# Exploring a nanobody against a DUF2225 protein

The target is a DUF2225 domain-containing protein from Peribacillus: MEIIMEKVSSQSIPHHFSKERSIKDAINTYMLASYCGALKKEKHIILAGICLRIAWLYRINQTKEQEERFLKFALKEYEASYSTGDFSGTQVSETKILYLAGDISRRIGNEKAAIKYFSLVFERQKNAREASIIQMARDRFQELKQKHETSHPMLLH

The starting nanobody, numbered sequentially along its chain, is: QVQLVESGGGLVQPRGSLRLSCAASGFTIKGYLMSWYRQAPGKEREMVSTIYDGVDYTNYSDSVKGRFTISRDNAKNTVYLHMNSLKPEDTAVYYCNAILRRGDPWGQGTQVTVSS

Structure prediction before any mutation:
């Protein structure tokens, strides 16, 4: 996760290689990490982070089908992490998992799931240390609302 | 100014019914996520039900599923909670909440007491 991403950014991208080649090398590195992690039954929170990073790399490499595939894998792993609690003792809070599940659901077009997860984030709004996560959820929720409003044909007059 | 005002609470016998209302002013509830919460004495505030009309979304806590129904009337700018098959465990102050772009206003609450 953080250590893997640091290695990818510092060791796998020599100055003389193309950006596209470096992105492909990073994807292959993270794909290997996800495969090895699955074989040794790594924690769901770890596998979720790897899948999300792969999805991000596919996004910047403009491979939308693969991005969506790995967003769906990441969502499943975040949901499993939430239900098992295996994020305990990591840098990832319960509220952040719920936010990420909501944001991933929004990005793959599952609006009902996105609203469910964002409402769970809002239930935790009394935690001042997480005010920025809660505001990010509010912003993403407003984007769903705006997309819904702008598709109404009567507004074209 | 934004305001939420709950009403319809009271004393009711077990297995009885009540309808709570949350009247909003200062904003239009259409397109906003609206929720009912409750707080029993000595307990933390808990979600009861949530409604959002953008995708016809409703949600209920496990403790109230099948007994409570949330609905909204955008013309009256009001959210309702229809409570059936009431139990003493439902005794609480019930609060209405909205998720706005800035701020999450709460009502003052309405007391529901289910006698044993």
């Amino acid at each position: 996760m953080e250590i893997i991403m640091e290695k990818v950014s510092s060791q796998s991208i020599p100055h003389h290689f193309s950006k596209e080649r470096s992105i492909k090398d990073a994807i292959n590195t993270y794909m290997l990490a996800s495969y090895c992690g699955a074989l040794k039954k790594e924690k769901h929170i770890i596998l979720a982070g790897i899948c999300l990073r792969i999805a991000w790399l596919y996004r910047i490499n403009q491979t939308k089908e693969q991005e969506e595939r790995f967003l769906k894998f990441a969502l499943k792993e975040y949901e499993a992490s939430y239900s098992t609690g295996d994020f305990s003792g990591t840098q990832v809070s319960e509220t952040k998992i719920l936010y990420l599940a909501g944001d991933i659901s929004r990005r793959i077009g599952n609006e009902k799931a996105a609203i469910k997860y964002f409402s769970l984030v809002f239930e935790r709004q009394k935690n001042a240390r997480e005010a920025s996560i809660i505001q990010m959820a509010r912003d993403r929720f407003q984007e769903l609302k705006q997309k819904h409003e702008t598709s109404h044909p009567m507004l074209l007059h | 100014q934004v305001q939420l005002v709950e009403s319809g609470g009271g004393l009711v016998q077990p297995r009885g019914s009540l309808r709570l209302s949350c009247a909003a002013s200062g904003f239009t509830i259409k397109g906003y996520l609206m929720s009912w919460y409750r707080q029993a004495p000595g307990k933390e505030r808990e979600m009861v039900s949530t409604i959002y009309d953008g995708v016809d979304y409703t949600n209920y806590s496990d403790s109230v599923k099948g007994r409570f129904t949330i609905s909204r009337d955008n013309a009256k700018n009001t959210v309702y909670l229809h409570m059936n098959s009431l139990k003493p465990e439902d005794t609480a102050v019930y609060y209405c909440n909205a998720i706005l772009r800035r701020g999450d206003p709460w009502g003052q609450g309405t007391q529901v007491t289910v006698s044993s």

However plausible they look, all structures and binding effects here are computed, not measured.

## Gly31Leu

Should we expect Gly31Leu to boost binding? Yes, a large boost is predicted. Glycine in the binder's CDR1 loop only grazes the target's Lys145, whereas leucine rests against Lys145, His148 and Glu149. Even charged side chains have hydrocarbon stems, which leucine probably covers. This mutant becomes the working design.

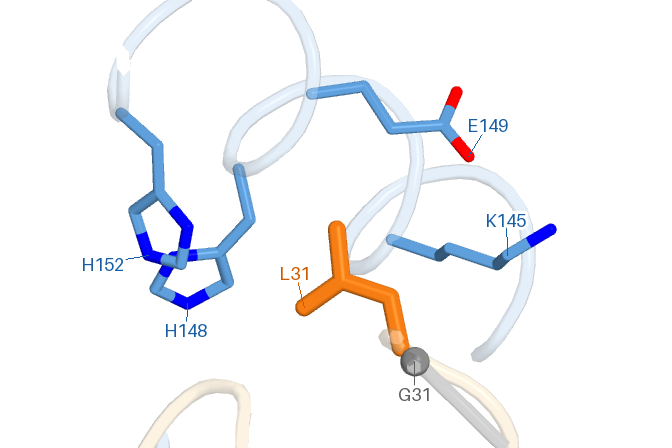
Gly31Leu beside Lys145, His148 and Glu149, with the old side chain gray, the new one orange and target residues blue. In every panel, a dashed line is a polar contact in that particular model; the text goes by what most predictions agree on, which may be fewer bonds.

## Leu31Gly and Tyr32Val

Do Leu31Gly and Tyr32Val make the binder stickier? No, it is predicted to be far less sticky, with no reliable pose. These CDR1 changes remove the helpful leucine and a tyrosine that packs against and hydrogen-bonds to the target's Lys145. Valine's own effect cannot be separated out.

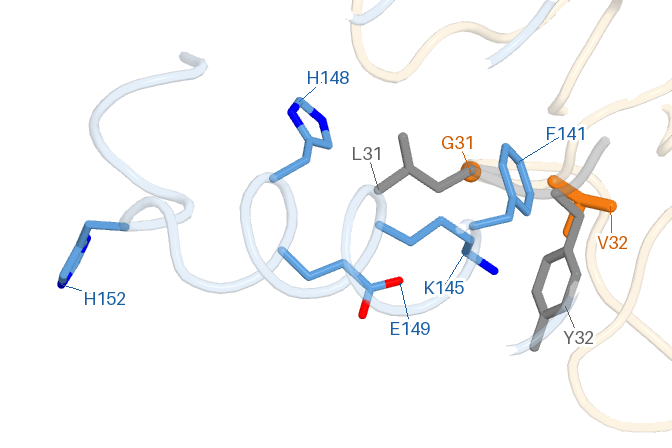
Leu31Gly and Tyr32Val near the target's Lys145, His148 and Glu149.

## Tyr57Gln

Suppose we introduce Tyr57Gln: what happens to binding? Predicted binding decreases sharply, and the binder's placement becomes uncertain. The CDR2 tyrosine lies against the target's Lys112, Ile115 and Lys116. Flexible, polar glutamine probably cannot replace a broad ring on this patch of hydrocarbon, so tyrosine stays.

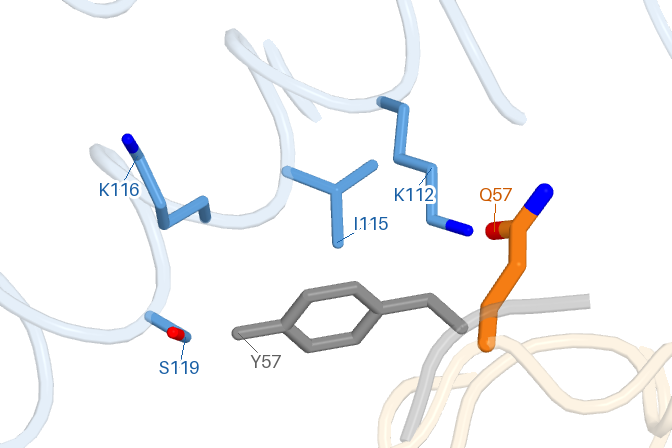
Tyr57Gln overlaid on the earlier pose, beside the target's Lys112, Ile115 and Lys116.

## Leu31Gln and Leu100Tyr

Which way does binding move with Leu31Gln and Leu100Tyr? Steeply downward, the prediction says. Gln31 trades leucine's packing for a backbone hydrogen bond to the target's Lys145. In CDR3, Leu100 only brushes the target's Arg138, while Tyr100 makes a backbone hydrogen bond to Gln142. The binder's Gly54 also loses its bond to the target's His148. The new bonds apparently do not repay the losses.

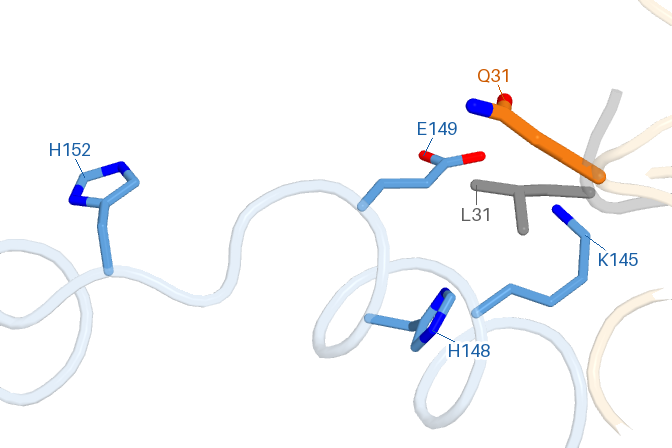
Leu31Gln beside the target's Lys145, His148 and Glu149.

## Gly54Arg and Tyr57Asp

Are Gly54Arg and Tyr57Asp likely to strengthen binding? No, expect a steep decline, with no trustworthy pose. The backbone of Gly54 in CDR2 hydrogen-bonds to the target's His148, and arginine may crowd that approach. Aspartate could attract the target's nearby lysines but gives up the ring at 57. Either change could be responsible.

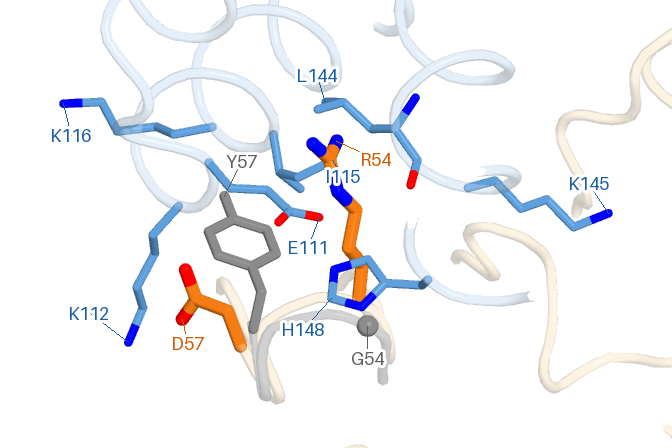
Gly54Arg and Tyr57Asp overlaid on the earlier pose, near the target's Ile115, Lys116 and His148.

## Leu31Val and Gly54Ser

Is the binder stickier with Leu31Val and Gly54Ser? No, it is modelled as much less sticky and has no convincing pose. Valine may be too short to span the target's Lys145, His148 and Glu149. Serine, though small, may disfavor a backbone shape that glycine allows beside His148.

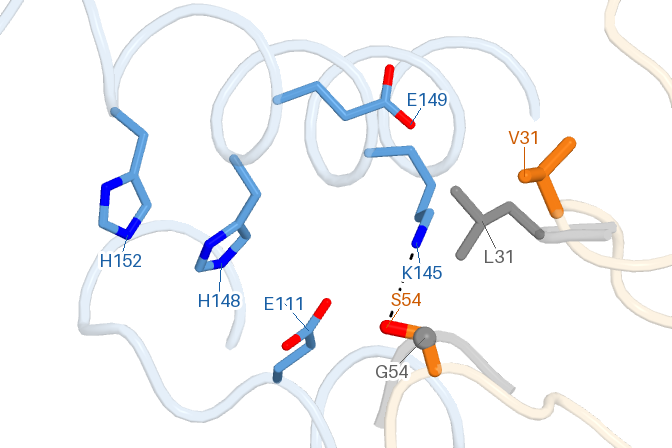
Leu31Val and Gly54Ser near the target's Lys145, His148 and Glu149.

## Ile99Glu

What happens to binding if we introduce Ile99Glu? Computed binding falls a long way, and no dependable pose emerges. This CDR3 isoleucine sits against the target's Phe122. Glutamate puts a charge beside that nonpolar ring, where shedding water is probably costly. Ile99 remains.

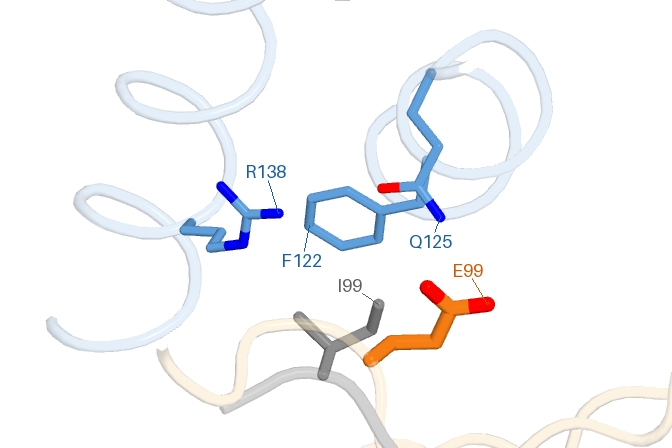
Ile99Glu overlaid on the earlier pose, with the target's Phe122, Gln125 and Arg138.

## Tyr57Trp and Asp104Ser

In which direction do Tyr57Trp and Asp104Ser shift binding? Upward: predicted binding improves. The larger ring keeps the target's Ile115 and Lys116, leaves Lys112 and reaches Ser119. In CDR3, serine swaps aspartate's salt bridge with the target's Arg138 for hydrogen bonds to Arg138 and Gln125, so a charge seems unnecessary there. Neither change can claim the gain alone, and both enter the working design.

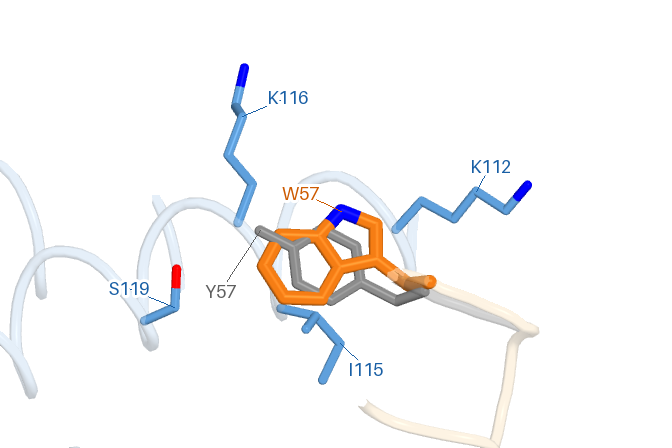
Tyr57Trp beside the target's Lys112, Ile115, Lys116 and Ser119.

## Gly54Asp and Val55Gln

Should Gly54Asp and Val55Gln boost binding? No, expect a large decline and an unresolved pose. Gly54 bonds through its backbone to the target's His148, while neighboring Val55 packs against the target's Glu111 and Lys112. Larger, more polar side chains may spoil this close fit of CDR2.

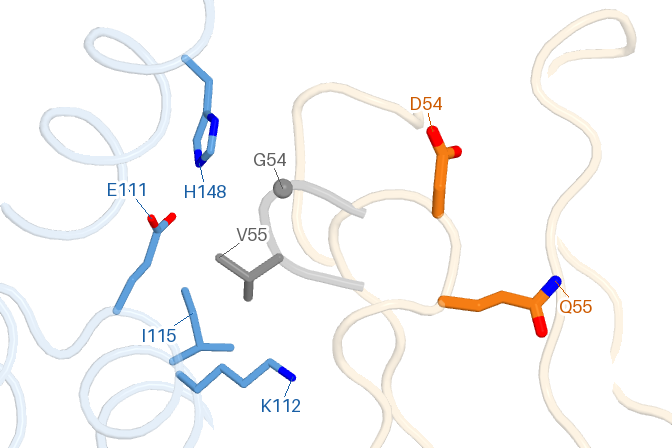
Gly54Asp and Val55Gln overlaid on the earlier pose, near the target's Glu111, Lys112 and His148.

## Lys30Arg and Leu100Thr

Do Lys30Arg and Leu100Thr make the nanobody stickier? No, it is predicted to be far less sticky, and it docks differently. Lys30 in CDR1 and Leu100 only skim the target's Lys145 and Arg138, respectively. Afterward, Arg30 has no steady partner and Thr100 grazes the target's Leu39. Such faint contacts do not explain the loss.

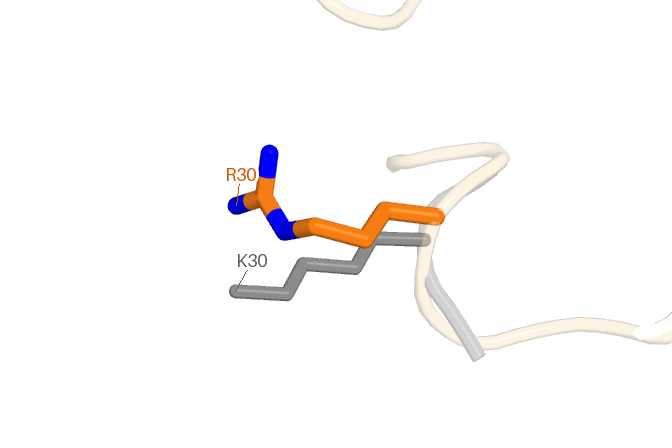
Lys30Arg, with the earlier binder overlaid on the new pose and no target residue near enough to draw.

## Val55Asp and Trp57Ser

If we introduce Val55Asp and Trp57Ser, what becomes of binding? It decreases greatly in the prediction, leaving no credible pose. Aspartate brings negative charge to where valine meets the target's Glu111, and serine is too small to cover the target's Ile115, Lys116 and Ser119. Both repulsion and lost packing may contribute.

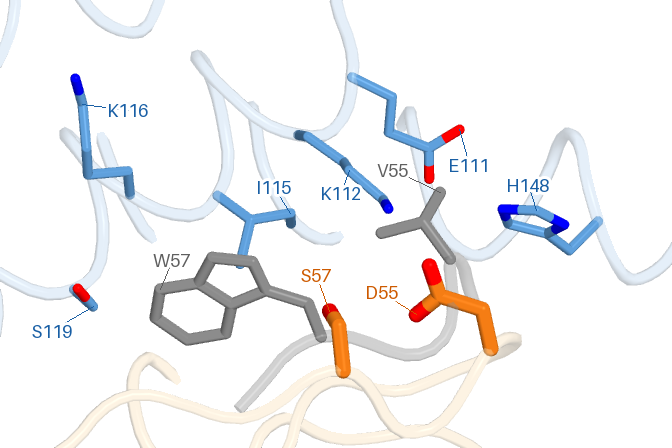
Val55Asp and Trp57Ser overlaid on the earlier pose, near the target's Glu111, Ile115 and Lys116.

## Leu33Arg and Asn97Lys

Which way does binding go with Leu33Arg and Asn97Lys? Downward: modelled binding deteriorates badly, and the pose is uncertain. Leu33 in CDR1 nestles against the target's Phe122 and Phe141, while Asn97 in CDR3 hydrogen-bonds to the target's Gln125. Long, positively charged replacements probably fit poorly around this aromatic patch.

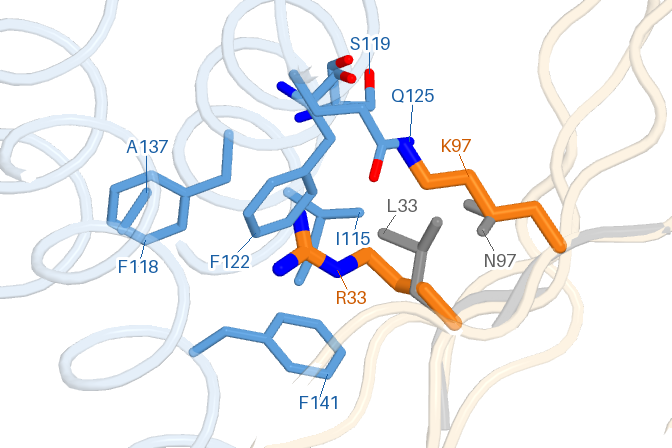
Leu33Arg and Asn97Lys overlaid on the earlier pose, near the target's Phe122, Gln125 and Phe141.

## Leu31Glu and Gly103Asn

Can we expect a boost from Leu31Glu and Gly103Asn? No, expect a large drop. Glu31 still packs on the target's Lys145 but loses His148 and sits near the like-charged Glu149. The binder's Tyr32 also stops packing on Lys145. Position 103 in CDR3 just brushes the target's Arg138 either way, making glutamate the likelier cause.

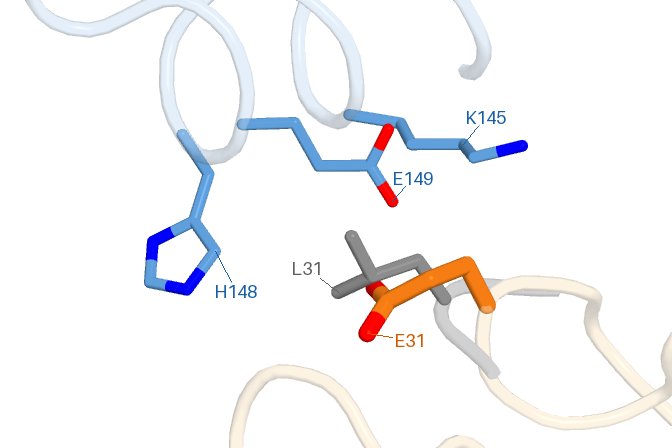
Leu31Glu beside the target's Lys145, His148 and Glu149.

## Leu100Gly and Ser104Arg

Is a mutant carrying Leu100Gly and Ser104Arg stickier? No, it is computed to be much less sticky. Arg104 packs against and hydrogen-bonds to the target's Gln125 and Phe122 (bonding to the latter's backbone), but drops serine's bond to Arg138. Gly100, like leucine, scarcely meets the target.

Elsewhere, the binder's Ile99 exchanges the target's Arg138 for Phe141, while binder residues Asn97 and Arg101 lose their bonds to Gln125 and Gln135, respectively. The new contacts seem to come at the expense of the rest of CDR3.

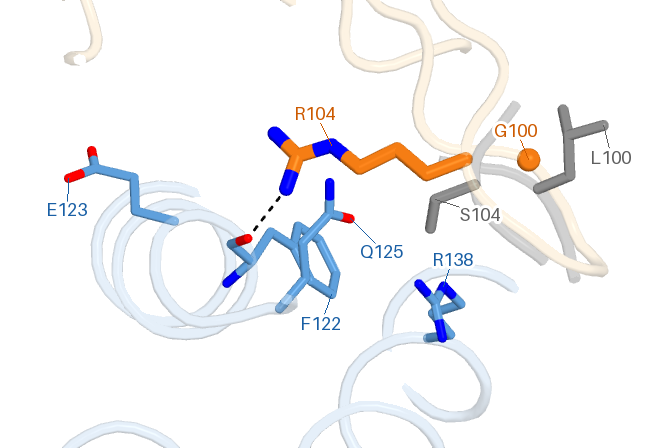
Leu100Gly and Ser104Arg near the target's Phe122, Gln125 and Arg138.

## Trp57Ser and Gly103Gln

What happens to binding once we introduce Trp57Ser and Gly103Gln? Predicted binding decreases steeply, with no reliable placement. Gly103 hardly reaches the target's Arg138, whereas Trp57 covers Ile115, Lys116 and Ser119. Losing the ring is the likelier cause, as Tyr57Gln suggests, though Gln103 may also interfere.

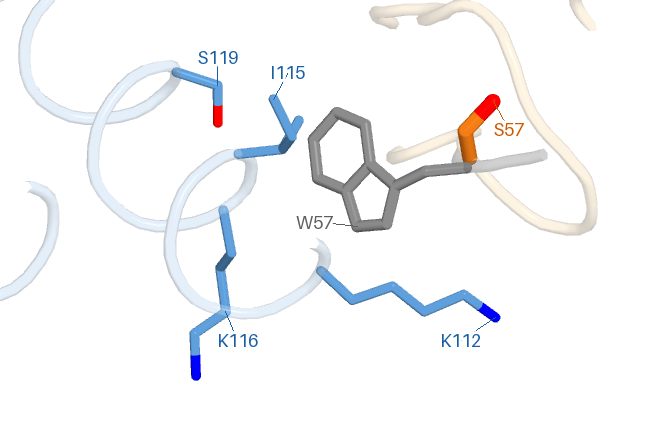
Trp57Ser overlaid on the earlier pose, beside the target's Ile115, Lys116 and Ser119.

## Tyr32Thr and Arg101Ala

In which direction do Tyr32Thr and Arg101Ala move binding? Upward: binding is predicted to improve. Thr32 only grazes the target's Lys145, where tyrosine packed. Ala101 keeps arginine's backbone bond to the target's Gln135 and its packing on Gln142, so the long side chain seems dispensable.

The binder's Leu31 gains a backbone bond to Lys145 and packing on Glu149, and its Tyr52 gains a hydrogen bond to the target's His148. Binder residues Ile99 and Trp106 stop packing on Arg138 and Gln125, respectively. Smaller side chains may let the loops settle more favorably, though the credit cannot be divided. Both changes are kept.

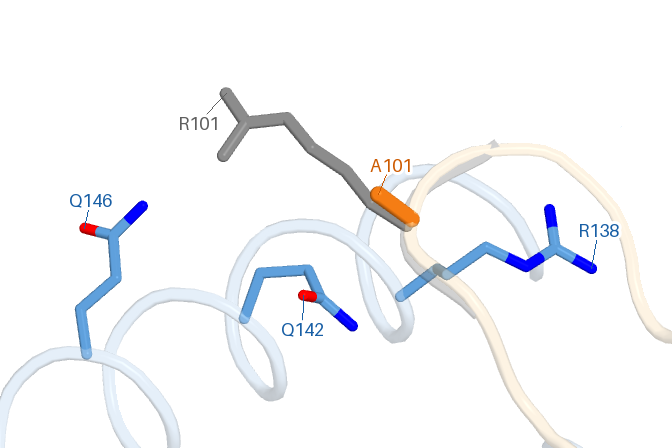
Arg101Ala near the target's Arg138, Gln142 and Gln146.

## What this target asks of a binder

The best design carries Gly31Leu, Tyr32Thr, Tyr57Trp, Arg101Ala and Asp104Ser. It has a confidently modelled interface and is predicted to bind far better than the starting nanobody.

Its sequence is: QVQLVESGGGLVQPRGSLRLSCAASGFTIKLTLMSWYRQAPGKEREMVSTIYDGVDWTNYSDSVKGRFTISRDNAKNTVYLHMNSLKPEDTAVYYCNAILARGSPWGQGTQVTVSS

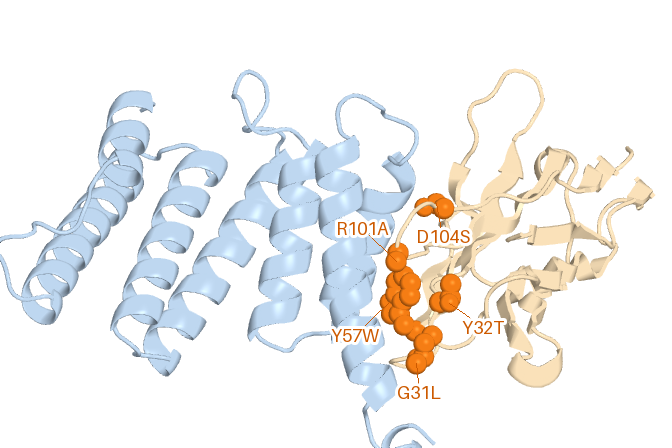
The final complex, with the target pale blue, the binder pale orange and side chains that differ from the start as orange spheres.

The predictions favor nonpolar packing along the target's helices. Binder position 31 suits leucine, against the target's Lys145, His148 and Glu149. Position 57 suits a large aromatic ring over Ile115 and Lys116. The binder's Leu33 and Ile99 cover the target's Phe122, with Leu33 and Tyr52 meeting Phe141. Gly54 and Val55 seem worth keeping, although they were only changed in pairs.

Around this packing, the predictions favor compact, neutral residues: binder Asn97 and Ser104 bonding to the target's Gln125, Ser104 also reaching Arg138, and small side chains at 32 and 101.

They disfavor shrinking the ring at 57, putting charge against the target's phenylalanines, and placing acidic side chains beside its Glu111 or Glu149. Above all, new hydrogen bonds are a poor bargain in these models when they cost established packing.